# Reshaping a minibinder for a KDO 8-phosphate phosphatase, swap by swap

The target surface combines an exposed strand, able to pair with another backbone, and neighboring helices that mix nonpolar and charged side chains. It belongs to 3-deoxy-D-manno-octulosonate 8-phosphate phosphatase from an unclassified Bacteroidota organism, and an 80-residue minibinder covers it. All structures and outcomes here are computed, and none comes from an assay.

Target: MLPVFNIPKTFDCRLLALDVDGVMTDGGMFVTSDQKEMKKFNTRDGMAMKIAARLGIEVGFISNGLMEELIGYRAEMIHVNRYYVGNDKKLPVLEGWCKELGIELSQVAYIGDDINDLDVIRKVGLSACPADATPAVKAEVDFVLRTKGGKGCVREFGEMLGWTR

Starting binder: MEEEEEIDVEVVEELKELGLPVLDEKESPELFEKAKELIEEEGIKAKRAVLVKYGNVIFAIILEEDGDIIIHVLEKLEEQ

Co-folded model of the target and the binder:
């Protein structure tokens, strides 16, 4: 719990964008012998994203992973309206979402954990990473969370921003 | 009644809100056996497992004893 923290009073969050692996999961890659994947999610993160949505904050997943169907189903499970799975750089994807939503990158919060998140981290209004993110990401984000990826770090982030309803 | 109290409330709410078809073990015994074998092979500490169809994919949704949820692509069905 983060009852006291320094967040700019002027940050008007309209979109929470999230990396999946290493943020919503612990970063482990599980591929069965028939090339079907599995991912483990923390249910408290799911609730935190639902709370953000109830507050009118759009939520979206940006993944350079392999499992569009699984990620889409996770999005459906928790009523997340946006996700991207593919090999594109993440910043152009996020810029496209901002254009669709009529918002600026300064109104985006982002959680990422590895070097493929840095282009977004450098441009968004508020960035964070889990406790076990790579050193390069930790050096660039606004906040290093105390919780590891897959262990409730999205929930910790939401509570830090006051998303508790 | 007792089972409902043992289930993670967040997971139950997610499943109820989706309204997606949950597969019956009697109707799909081979898929359930496949999921059980996966759980054993991967050492998953499953509290509950549910199979759901989403589009042409069968997912195994596995609630772990520690409250985490595993989503696994159990089977991909042919579209045609």

The binder's third strand pairs with target E37, K39 and F41, while its first helix and its sheet meet the helix bearing target Y73 and M77. Each design applies several swaps to the incumbent, the best binder so far, so no outcome can be pinned on one swap. Residues are the binder's unless marked as the target's.

## Design 1: I44T, F59W, K76L

I44 grazes target M38, F59 rests against target E69, L70 and Y73, and K76 forms a salt bridge with target E69. When these swaps enter the starting binder, predicted binding weakens, and they are dropped. The complex cannot be placed reliably, so new contacts are unknown. Tryptophan may fit poorly, and leucine cannot form the salt bridge.

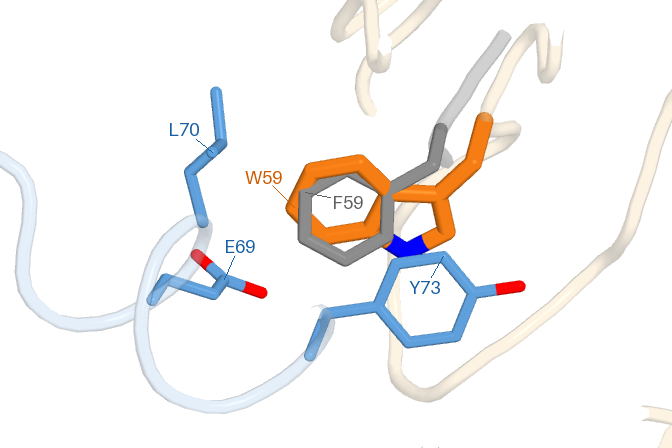
F59W beside target E69, L70 and Y73, with the old side chain gray, the new one orange and target residues blue. These views use one predicted model apiece and draw its polar contacts as dashes; the text counts only contacts that most of the models share.

## Design 2: I61N, E64D

I61, on the second strand, leans on target Y73, and E64 pairs with target K40. Applied to the starting binder, the swaps strongly favor predicted binding, giving a new incumbent. N61 still touches target Y73 and adds a hydrogen bond, plausibly because its amide suits the tyrosine hydroxyl. The shorter D64 hardly reaches target K40.

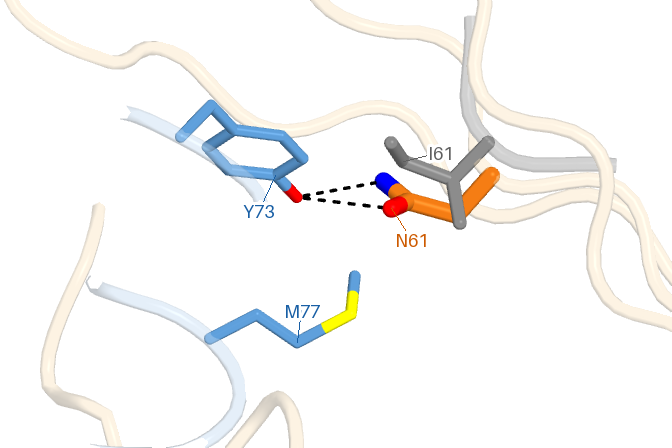
I61N with target Y73 and M77.

## Design 3: Y54W, V57R

Y54 lies against target Y73 and E76, while V57 brushes target E69. With these swaps, the modelled binder appears to bind about as tightly, and the incumbent stays. W54 adds contact with target G72. R57 forms a salt bridge with target E69, but K76 loses its own, so one charge pair may simply replace another.

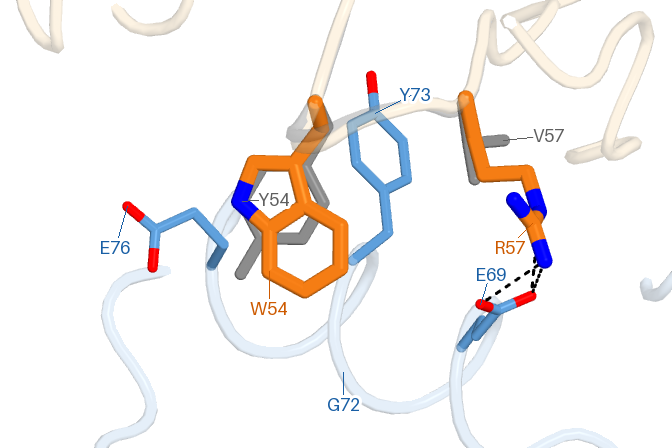
Y54W and V57R with target E69, G72, Y73 and E76.

## Design 4: V12S, E42I, N61V

V12 has no lasting target contact, E42 skims target T32 and M38, and N61 hydrogen-bonds to target Y73. The predicted consequence for complex formation is a loss, so the swaps are discarded. I42 settles against target M38, but V61 touches the tyrosine without bonding to it, a likely cost. E14 also loses its salt bridge with target K50.

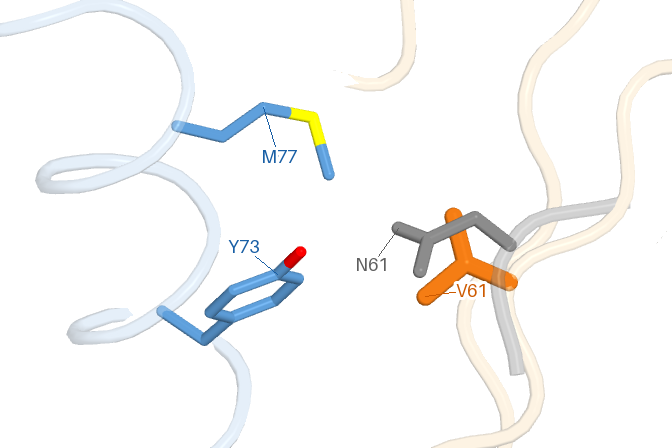
N61V with target Y73 and M77.

## Design 5: K34I, G55K, H72G

K34 sits near the like charge of target K36, and G55 is off the interface. H72 contacts target T32, K36 and M38 and hydrogen-bonds to the backbone of target E37. Against the incumbent, the computed outcome is strongly positive, and all three swaps are kept. I34 removes the charge repulsion. G72 gives up most of the histidine's contacts, yet E10 and V11 now reach target M47 and T43, respectively. Removing bulk may let the binder seat better.

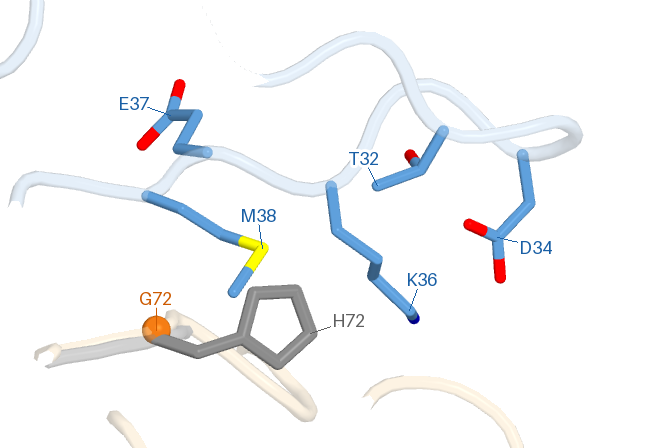
H72G with target T32, D34, K36, E37 and M38.

## Design 6: L31K, E42H, I69L

L31 makes no regular contact, and E42 meets target F30 and T32. I69 pairs its backbone with target F41 and touches target F41 and T43. When these swaps are introduced, predicted binding is essentially unchanged, and the incumbent stands. H42 adds target V31 and M38, while L69 keeps the backbone bond and turns toward target M77. Extra contacts evidently need not help.

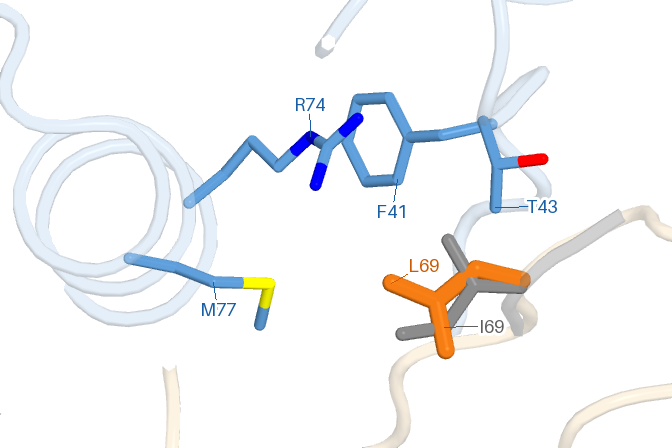
I69L with target F41, T43, R74 and M77.

## Design 7: I7L, V12L, I69V

I7, in the first helix, touches target T43 and R44, V12 is off the interface, and I69 contacts target F41 and T43. Applied to the incumbent, the swaps favor predicted binding and are carried forward. L7 keeps the same partners, and V69 retains the backbone bond while meeting target M77. D64 pairs with target K40, and D68 bonds to the backbone of target T43. The smaller valine may ease the strand into place, though leucine also reached target M77 with no net gain.

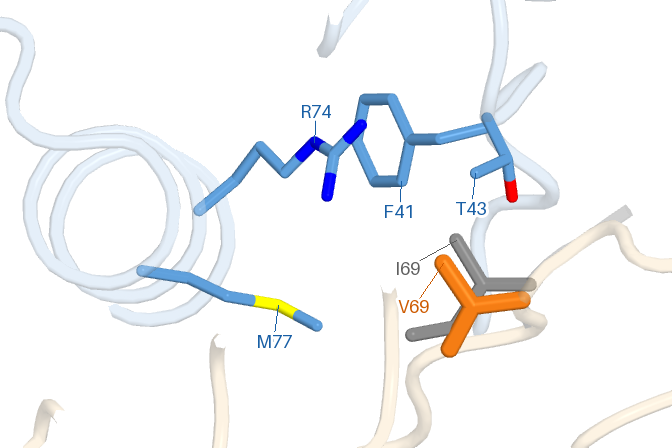
I69V with target F41, T43, R74 and M77.

## Design 8: E17R, I44E, D64E

E17 hydrogen-bonds to target H79, I44 grazes target M38, and D64 pairs with target K40. With these swaps, the modelled binder appears to bind far less tightly, so they are rejected. R17 bonds to target H79 and the backbone of target E76, E44 loses contact, and E64 keeps the salt bridge. However, L15 leaves target M77 and L18 leaves target Y73, suggesting that the first helix is displaced.

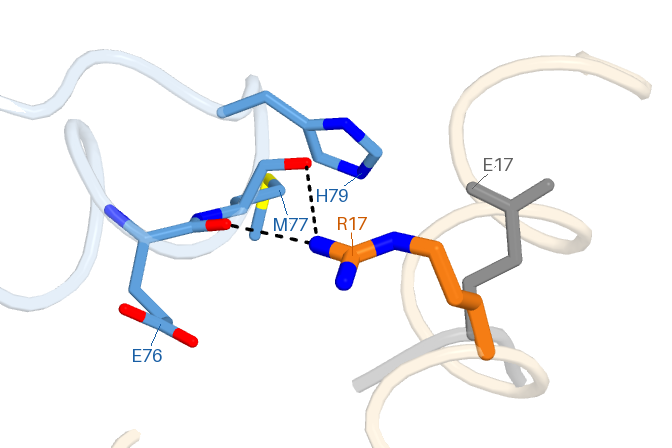
E17R with target E76, M77 and H79.

## Design 9: L15V, Y54V, V73F

L15 touches target M77, and Y54 covers target Y73 and E76. V73 pairs its backbone with target E37 and meets target L70. The predicted consequence is a large loss, leaving the incumbent in place. V15 loses target M77, V54 loses target E76, and F73 keeps only the backbone bond. The valines probably leave gaps, while the ring may not fit beside target L70.

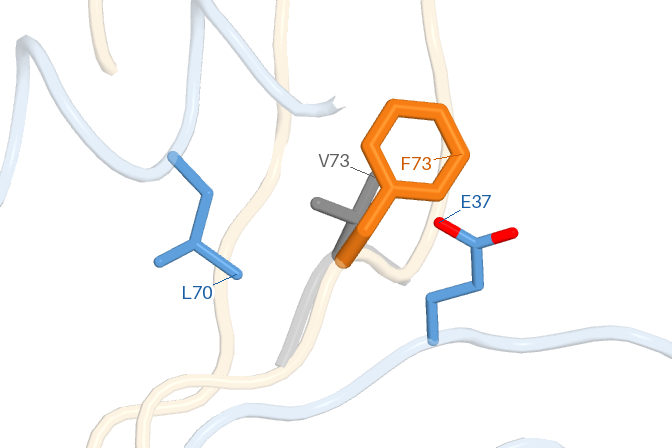
V73F with target E37 and L70.

## Design 10: L7M, L18R, L74G

L7 contacts target T43 and R44, L18 nestles among target Y73, E76 and M77, and L74 makes a backbone bond to target K36. The computed outcome is strongly negative, and nothing is retained. R18 forms a salt bridge with target E76 and bonds to target H79, but abandons target Y73 and M77. M7 and G74 lose most or all contact. New polar bonds apparently cannot offset the lost packing and backbone bond.

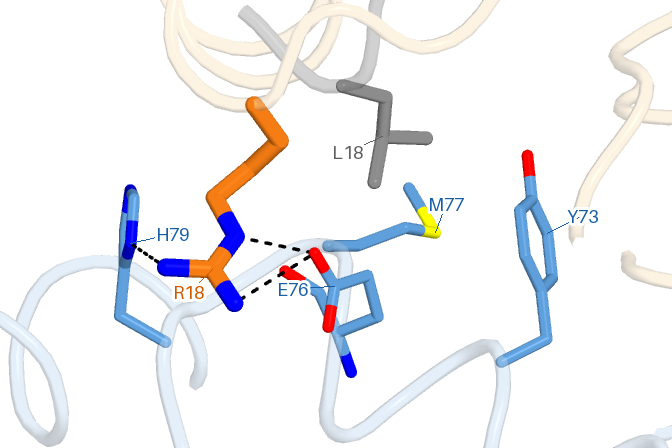
L18R with target Y73, E76, M77 and H79.

## Design 11: D8R, L15I, L38A

D8 has no stable partner, L15 touches target M77, and L38, in the second helix, spans target T32, K36 and M38. When these swaps are introduced, predicted binding improves, making this the incumbent. R8 stays off the interface, I15 only skims target M77, and A38 keeps just target M38. Meanwhile I44 reaches target F30, D68 target N42, and I71 target M77. Trimming a side chain may again permit a closer fit elsewhere.

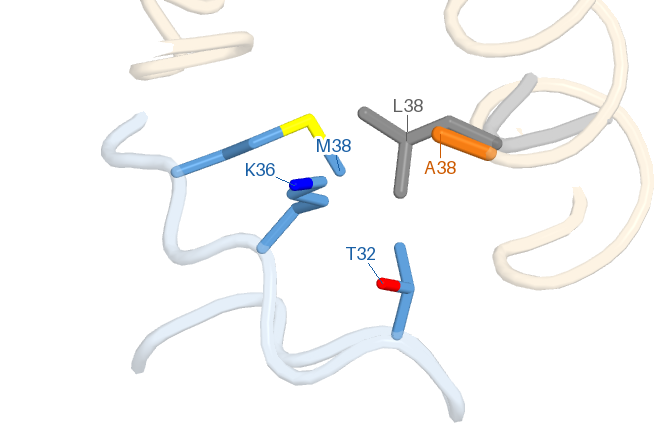
L38A with target T32, K36 and M38.

## Design 12: E14Y, E17Y, E41D

E14 pairs with target K50 and touches target M77, E17 brushes target H79, and E41 lies against target T32 and hydrogen-bonds to target S33. Applied to the incumbent, the swaps strongly disfavor predicted binding and are dropped. Y14 reaches target E76, M77 and H79 but forfeits the salt bridge, Y17 adds nothing, and D41 loses contact. Glutamate's charge probably matters at 14, and its length at 41.

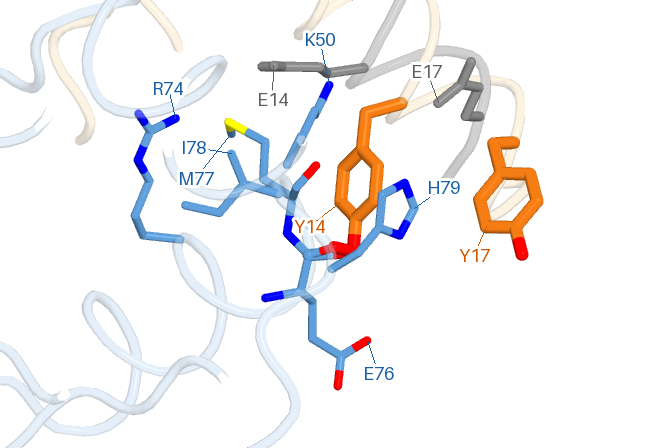
E14Y and E17Y with target K50, R74, E76, M77, I78 and H79.

## Design 13: L7A, E41L, V73I

L7 meets target T43 and R44, E41 bonds to target S33, and V73 contacts target E37 and L70. With these swaps, the modelled binder appears to bind much less tightly, and the incumbent holds. A7 no longer reaches target R44, L41 cannot replace the hydrogen bonds, and I73 loses its backbone bond to target E37. As with phenylalanine, extra bulk at 73 may be hard to accommodate.

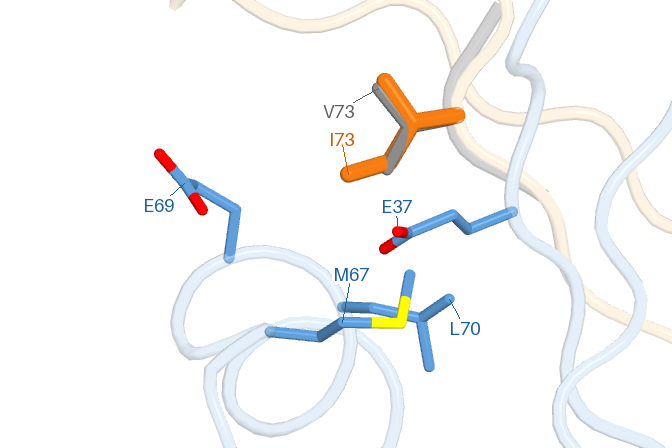
V73I with target E37, M67, E69 and L70.

## Design 14: L18S, N61V, G72H

L18 covers target Y73, E76 and M77, N61 bonds to target Y73, and G72 lightly touches target E37, M38 and L70. The predicted consequence is a large loss, and the swaps are set aside. S18 detaches and V61 loses the hydrogen bond, probably loosening the hold on the target helix. H72 regains its bond to the backbone of target E37, evidently without compensating.

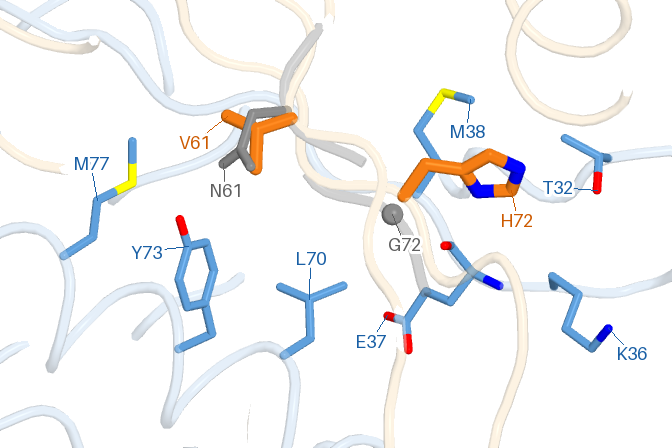
G72H and N61V with target T32, K36, E37, M38, L70, Y73 and M77.

## Design 15: F59L, D68E, V69D

F59 contacts target E69, L70 and Y73, D68 meets target K40, N42 and T43, and V69 pairs its backbone with target F41. The computed outcome is strongly negative, so the incumbent remains. L59 keeps only target Y73, E68 adds a bond to target T43, and D69 forms a salt bridge with target R74. Placing a charge where nonpolar side chains have sat may cost more than that bridge returns.

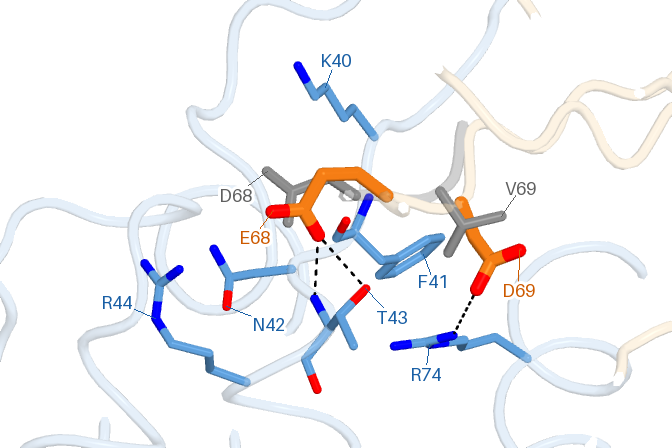
D68E and V69D with target K40, F41, N42, T43, R44 and R74.

## The resulting binder

Design 11 is the best overall, with a confidently modelled interface and far better predicted binding than the start. It carries I61N, E64D, K34I, G55K, H72G, I7L, V12L, I69V, D8R, L15I and L38A.

Final binder: MEEEEELRVEVLEEIKELGLPVLDEKESPELFEIAKEAIEEEGIKAKRAVLVKYKNVIFANILDEDGDVIIGVLEKLEEQ

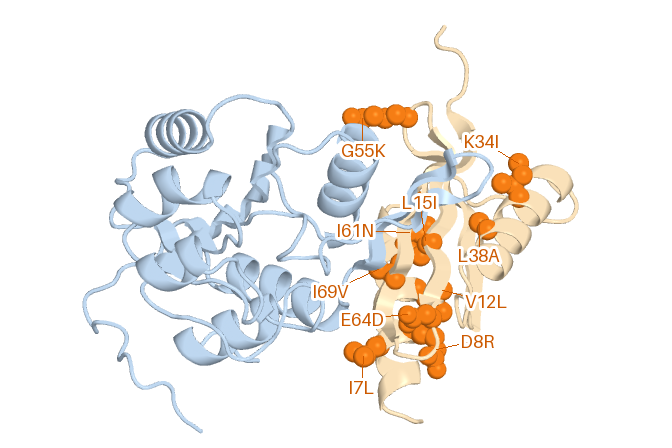
The final complex, with the target pale blue, the binder pale orange and side chains that differ from the start as orange spheres.

## What this target wants

The predictions favor a binder strand whose backbone pairs with target F41, K39 and E37 through V69, I71 and V73. Around target L70, Y73 and M77, they favor nonpolar or aromatic side chains at 18, 54, 59 and 71, with asparagine at 61 bonding to the tyrosine. L7 suits target T43 and R44.

At the rim, they favor acids: E3 for target R44, E10 and E14 for target K50, E41 for target S33, and D64 and D68 near target K40. K76 complements target E69. Small residues at 38 and 72 and an uncharged one at 34 accompany predicted gains.

Though the swaps are never tested singly, the predictions argue against polar residues at 18, charge at 69, extra bulk at 73, and replacing F59, N61 or E41. Above all, they discourage gaining a polar bond at the expense of the first helix's packing.